# Reading the interface of a glycerol dehydratase minibinder

Our target is glycerol dehydratase from Bacillota, possibly just one domain of it: MIIKKPSIFIYTNEPDSAALKETCAGIEEEGLFFELKEMEKSALDELAWHAANDSMLGSGIGIRGNHIALQMRGLDKGYNIQSYQNPTKEQCRKLGANSARAIKKLAFKE

Our starting binder has 78 residues: SPREELRRLFDEIEKLADEAEKDPSPEAKKKLKKQLQRFFKFAQNNGLQDSEEMQKGMKPIGRAFVLIDPDILLVSNQ

Co-folded model of the target and the binder:
């Protein structure tokens, strides 16, 4: 019997390594799993939207270079919950945590 | 001002979320979704993504997401 663990999806295209690391740490702080997938070059909004819609949890993150976006299944493409260009490590960490908190009905971290 | 408008857009999210929670319907969810998207896009278009007003508005936003998509798999430490 194979059981696939529900995970937050992170779809990347040449992501900044520090941004990715901090985002993953944010998700782990909230006690959830994530799955990473490097994608062919596509727009940030495409990465985020498909990550959210492919996830059983409905929560997804796109990272392209030093751009990051948090998306939720149910929202239209381009209408990201949070997005940053050249985010700080703290912003990445909080965005990662918020991807988990959104599906736990918890308040987002400031 | 843009900051005042952002606060108004968020206040409307809270109102629509309260309504959707009390009386869930496809119409209530659609209104809430549209308002969430207006809020996010307005902040982005006006350079307000890191503003105090945006941060305050994002604090309670998790409730709204489960109201618009009840098919999202919920995590057990709720």
């Amino acid at each position: 019997m194979i059981i696939k663990k529900p995970s937050i999806f992170i779809y990347t295209n040449e992501p900044d390594s520090a941004a990715l690391k901090e985002t993953c740490a944010g998700i782990e702080e909230e006690g959830l799993f994530f799955e990473l997938k490097e994608m062919e070059k596509s727009a940030l909004d495409e990465l985020a939207w498909h990550a959210a819609n492919d996830s059983m949890l409905g929560s997804g993150i796109g990272i392209r270079g030093n751009h990051i976006a948090l998306q939720m299944r149910g929202l239209d493409k381009g209408y990201n919950i949070q997005s940053y260009q050249n985010p700080t490590k703290e912003q990445c960490r909080k965005l990662g945590a918020n991807s988990a908190r959104a599906i736990k009905k918890l308040a987002f971290k400031e | 001002s843009p900051r005042e408008e952002l606060r108004r857009l968020f206040d409307e999210i809270e109102k629509l979320a309260d309504e959707a929670e009390k009386d869930p319907s496809p119409e209530a969810k659609k209104k809430l979704k549209k308002q969430l998207q207006r809020f996010f896009k307005f902040a982005q278009n006006n350079g307000l993504q890191d503003s105090e007003e945006m941060q305050k508005g994002m604090k309670p936003i998790g409730r709204a997401f489960v109201l618009i998509d009840p098919d999202i798999l919920l995590v057990s430490n709720q």

The binder's second helix lies along the target's L75, D76, Y79 and I81. Its third helix reaches the target's A102, K105 and F108, and its tail runs past the target's M72 and R73. Every structure here is a computed model, and every binding outcome is a prediction drawn from such models.

All changes are to the binder, and each variant is built on and compared with the best design so far, the incumbent.

## The second helix and the flanking loops

We begin with K33N+Q44T+D50N. K33 forms a salt bridge with target D76 and touches G74 and L75, Q44 grazes target G78 and S83, and D50 hydrogen-bonds to target Q91. My read is a large loss in predicted affinity. The variant finds no reliable placement on the target, so we cannot single out a cause.

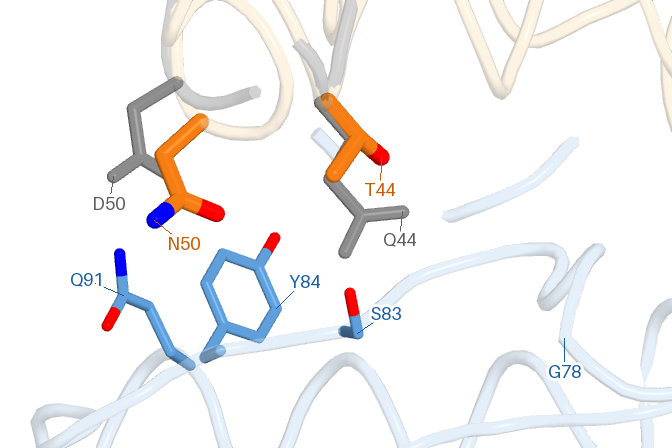
D50N and Q44T, with the variant overlaid on the earlier pose, show old side chains in gray, new ones in orange, and target G78, S83, Y84 and Q91 in blue. These views use one predicted model apiece and draw its polar contacts as dashes; the discussion ignores those that don't recur across predictions.

Now D69N, where the aspartate forms a salt bridge with target R73. The models flag a possible affinity gain, and this becomes the incumbent. The asparagine rests against R73 and hydrogen-bonds to its backbone, while binder Q44 gains a bond to target S83. Apparently a neutral polar group can serve here too.

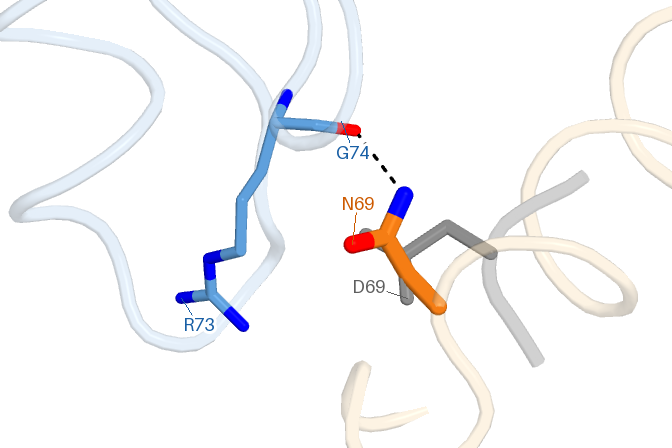
D69N is shown beside target R73 and G74.

L36M replaces a leucine that just brushes target L75. In simulations, the variant is predicted to bind about as favorably as the incumbent. The methionine makes no lasting contact, suggesting a peripheral position.

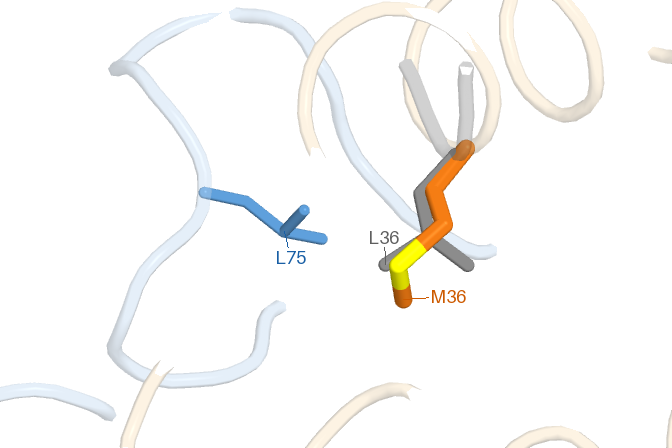
L36M is shown with target L75.

## The third helix

Consider G62Y+R63S+I72W. G62 lightly touches target A102 and K105, R63 grazes K105, and I72 skims target M56, L57, G58 and R73. The set probably makes no difference to modelled binding. The tyrosine lies against target A102, K105 and L106, bonding to the L106 backbone; the tryptophan meets target M72; the serine holds nothing. Binder Q37 loses a hydrogen bond to target D76, so losses may offset the added packing.

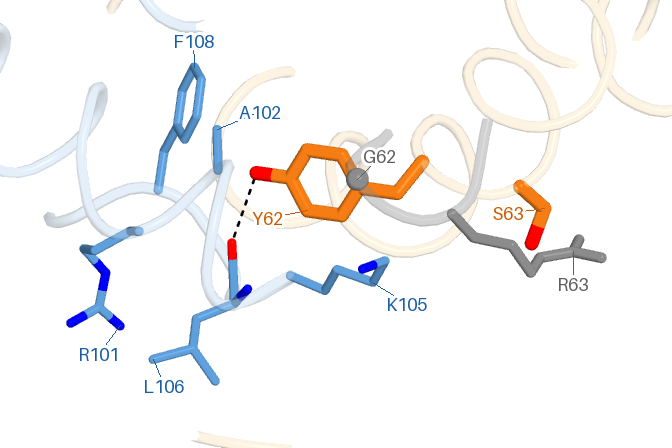
G62Y and R63S are shown with target R101, A102, K105, L106 and F108.

In Q55V+P60K, Q55 bonds to the backbone of target K109 and touches E110, while P60 has no stable partner. I read the prediction as a gain in affinity, and we carry both forward. The valine keeps the E110 contact, the lysine has no partner yet, and binder Q44 switches to the backbone of target N80. Removing a proline could steady the helix, but neither change is tested alone.

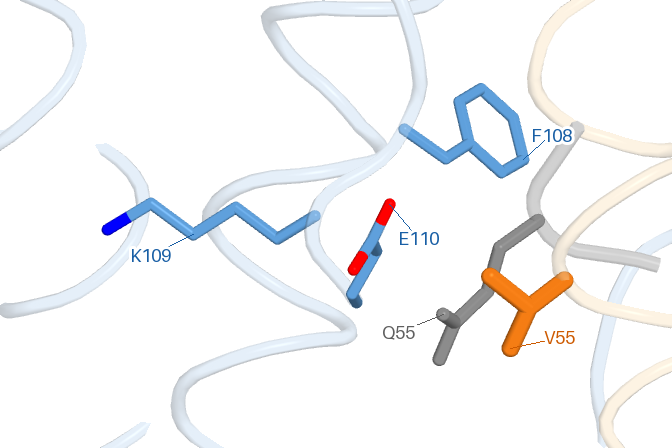
Q55V is shown with target F108, K109 and E110.

## Along the target's G74–S83 stretch

Q44K replaces the glutamine now bonded to that N80 backbone. The computed flag is a possible no-op for affinity. The pose shifts and the lysine bonds to target S83, perhaps an even exchange.

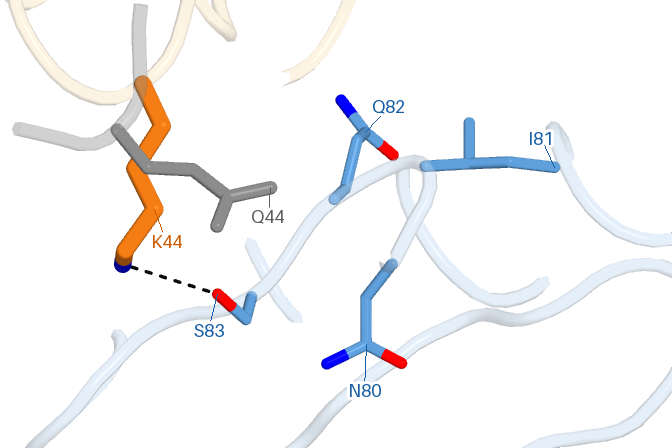
Q44K is shown with target N80, I81, Q82 and S83.

Next is K41Y, where the lysine lies along target Y79 and bonds to the G78 backbone. In simulations, this variant is predicted to bind less favorably than the incumbent. The tyrosine still touches Y79, but the G78 bond goes, as does binder Q44's bond to N80. A rigid ring may fit this loop less well than a flexible lysine.

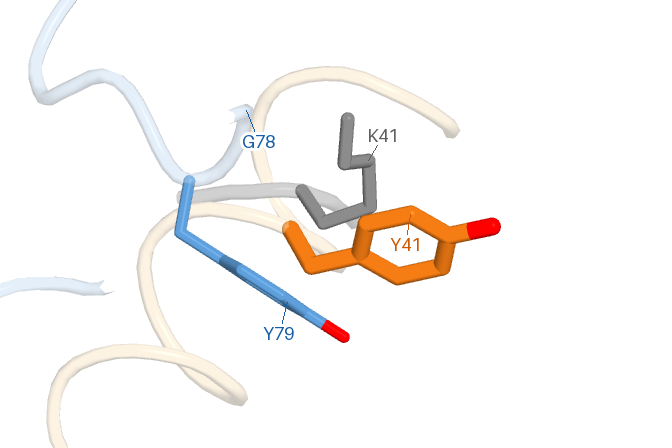
K41Y is shown with target G78 and Y79.

Take K33Q+V55Y. K33 engages target G74, L75 and D76, and V55 touches target E110. The pair probably leaves predicted binding unchanged. The glutamine hydrogen-bonds to D76 and the G74 backbone, while the tyrosine only grazes target K94 and N98. A long, neutral donor seems able to stand in for the salt bridge.

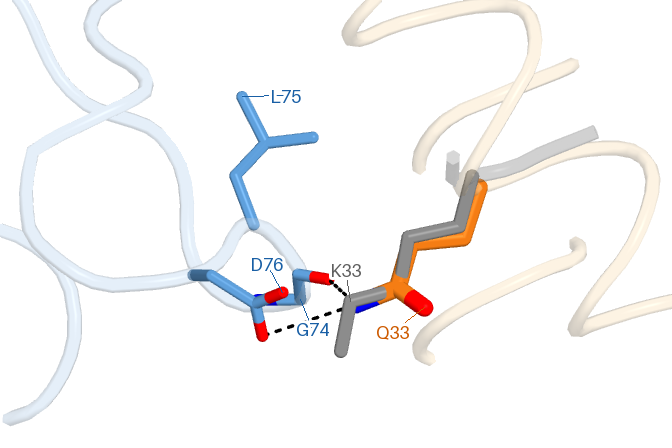
K33Q is shown with target G74, L75 and D76.

## The target's C-terminal end and the central patch

K59M replaces a lysine that touches target A107 and forms a salt bridge with E110. My read is no real difference in predicted affinity. The methionine merely brushes target R101 and A107, so that bridge seems to be worth little.

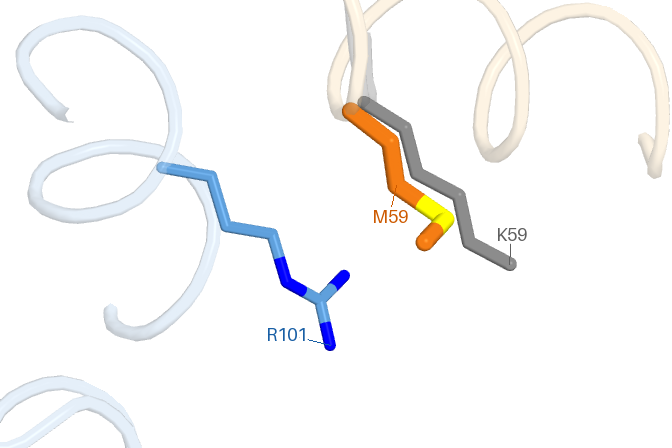
K59M is shown near target R101, with the old binder overlaid on the new pose.

Now K33H+K41E+V75Q. K33 holds target G74, L75 and D76, K41 holds target G78 and Y79, and V75 currently has no firm contact. The models flag a possible large affinity loss. The pose shifts: histidine keeps only the G74 bond, glutamate only the Y79 contact, and glutamine finds nothing. Losing positive charge near the acidic D76 may contribute, though the changes cannot be separated.

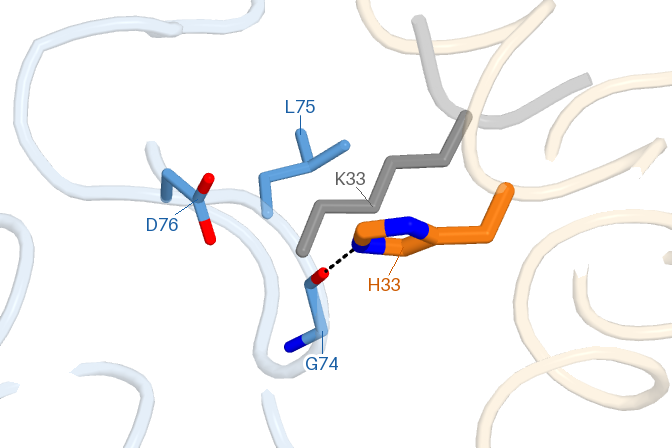
K33H is shown with target G74, L75 and D76.

V66T alters a valine with no lasting contact in the incumbent. The simulated variant is expected to bind about as favorably as the incumbent. The similarly shaped threonine touches target K105, and binder K59 lets go of E110, with no evident net effect.

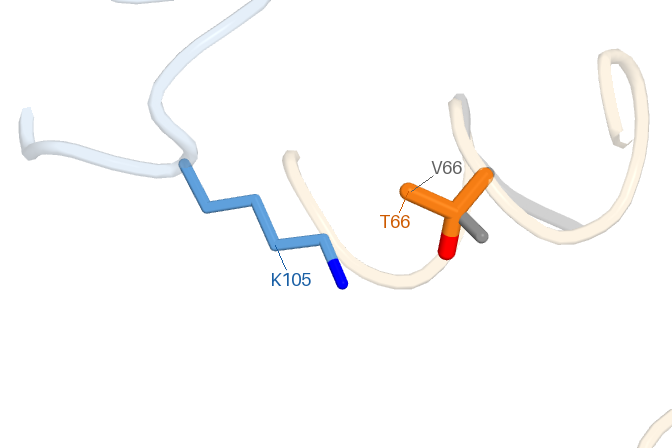
V66T is shown with target K105.

K59R returns to the lysine that meets target A107 and E110. It probably makes no difference to computed binding. The arginine only skims target K105, again suggesting that the E110 bridge is dispensable.

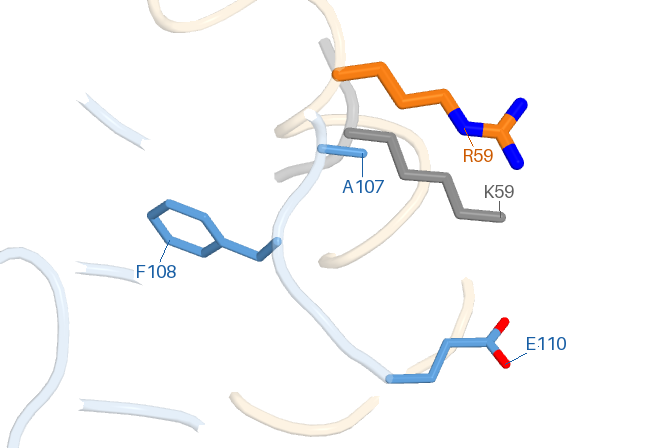
K59R is shown with target A107, F108 and E110.

F40L replaces a ring seated against target L75 and I81. I read this prediction as a loss in affinity. The leucine reaches only I81, and although binder L36 and F65 pick up L75, the larger ring probably fills this hydrophobic patch better.

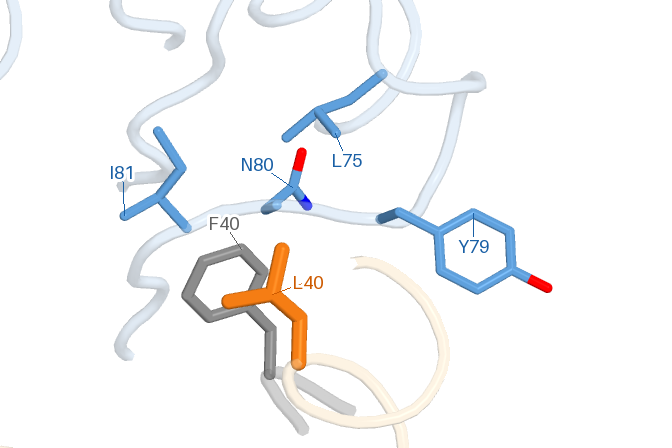
F40L is shown with target L75, Y79, N80 and I81.

Consider K59M+N69D+S76N. K59 meets target A107 and E110, N69 bonds to the backbone of target R73, and S76 has no regular partner. The models flag a possible affinity gain, and all three enter the incumbent. The methionine settles against target R101, the aspartate restores the R73 salt bridge, and the asparagine grazes target K104 and K105. Binder M58 also gains target I81 and N98. K59M alone was neutral and D69N had helped, so the benefit may depend on the combination.

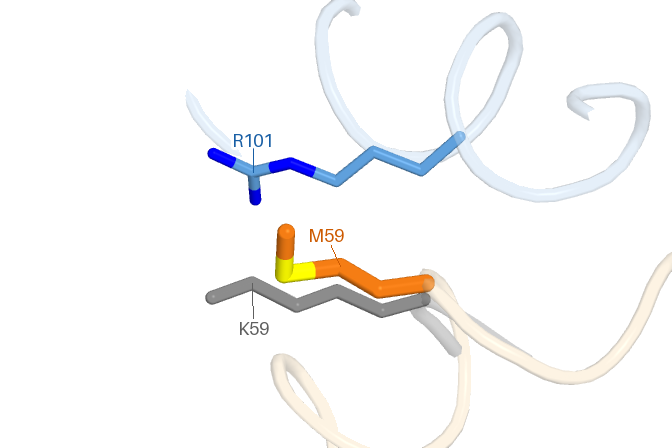
K59M is shown beside target R101, with the old binder overlaid on the new pose.

## The binder's first two helices

We try Q44K on this new incumbent, where the glutamine still bonds to the target's N80 backbone. In simulations, the variant is predicted to bind less favorably. The lysine again chooses target S83, but now binder M58 and I61 lose target A102, and K60 loses L106. A previously tolerated change may be costly once the third helix sits differently.

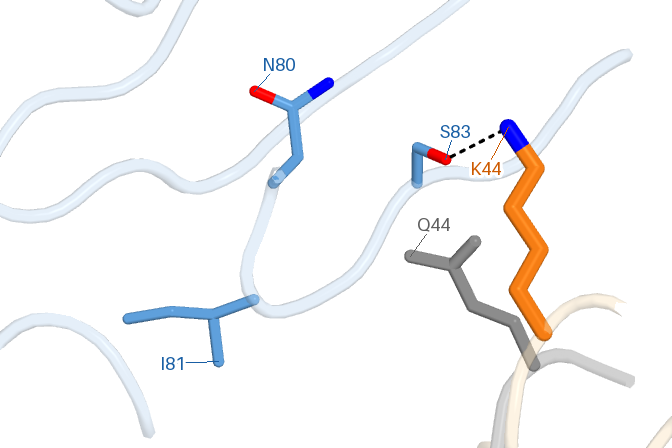
Q44K is shown with target N80, I81 and S83.

In A20V+K41A, A20 has no stable target contact and K41 lies against target Y79. The pair probably impairs modelled binding. Neither new residue holds the target. Alanine's inability to reach Y79 is a plausible cause, though the valine could affect the binder's own fold.

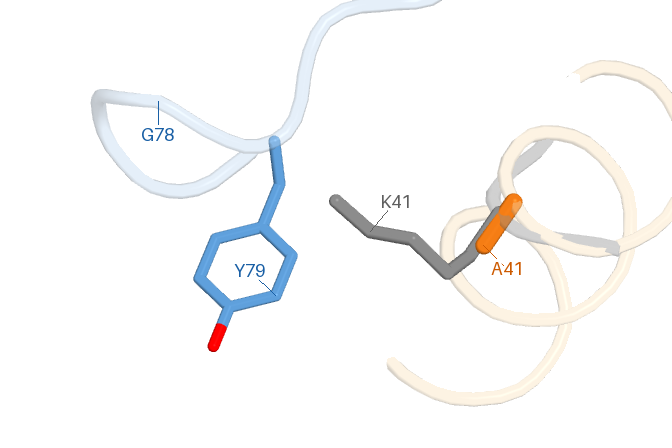
K41A is shown with target G78 and Y79.

P2A+N45E changes residues that have no settled partner on the target. My read is no real difference in predicted affinity. Their replacements also stay free, which likely explains the indifference.

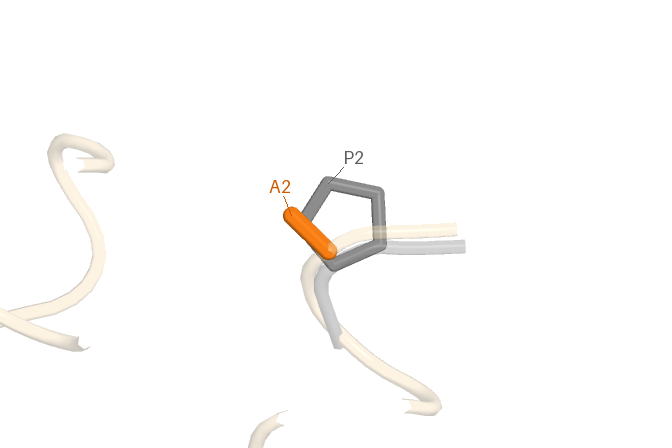
P2A is shown with no target residue close enough to draw.

## The tail and the third helix

Take M54R+D69S+I72T. M54 brushes target Q82 and N98, D69 pairs with target R73, and I72 rests on target M72 and R73. The computed flag is a possible large affinity loss. The arginine bonds to the backbone of target I81, the serine only grazes target R73 and G74, and the threonine moves to target L57. Binder Q44 and Q49 also lose contacts around target N80–Y84. Smaller side chains may loosen the tail, or the arginine may disturb its neighbors.

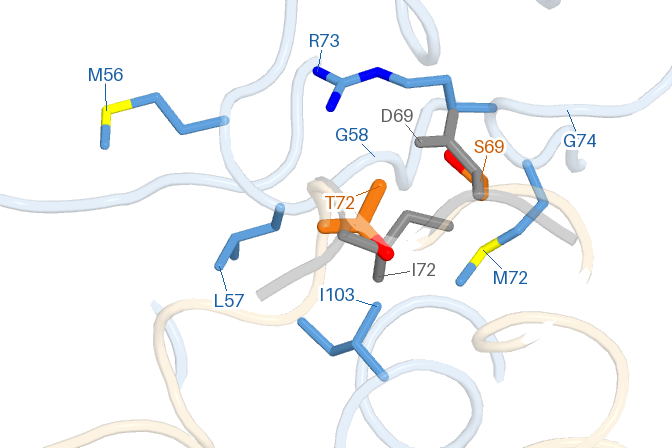
I72T and D69S are shown with target M56, L57, G58, M72, R73, G74 and I103.

## What this target wants

The best design carries Q55V+K59M+P60K+S76N, with D69 restored, and is predicted to bind far better than the start: SPREELRRLFDEIEKLADEAEKDPSPEAKKKLKKQLQRFFKFAQNNGLQDSEEMVKGMMKIGRAFVLIDPDILLVNNQ

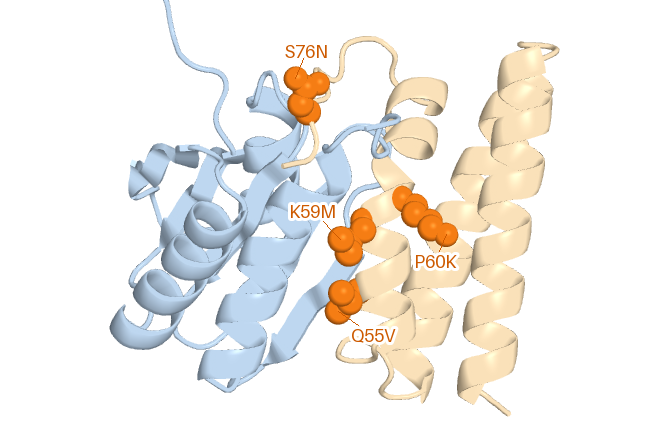
The whole final complex shows the target in pale blue, the binder in pale orange, and side chains that differ from the start as orange spheres.

The predictions favor a hydrophobic center, with binder F40 and F65 covering target L75 and I81, and binder M58 and I61 against target A102. The tail adds nonpolar contacts from I72 to target M72 and from L74 and V75 to target I103–K105. Of these positions, only 40 is tested alone, and it prefers phenylalanine to leucine.

Around that center, the models favor a long hydrogen-bond donor at binder position 33 for target D76, lysine at 41 along target Y79, glutamine at 44 for the target's N80 backbone, and aspartate or asparagine at 69 for target R73. Binder Q37, Q49 and D50 complete the polar rim at target D76, Q82–Y84 and Q91.

They argue against shrinking F40, replacing K41 or putting lysine at 44 in the final design and, less certainly, against shorter side chains at 33, 69 and 72. Bulk at 62 and a salt bridge to target E110 bring no evident predicted benefit.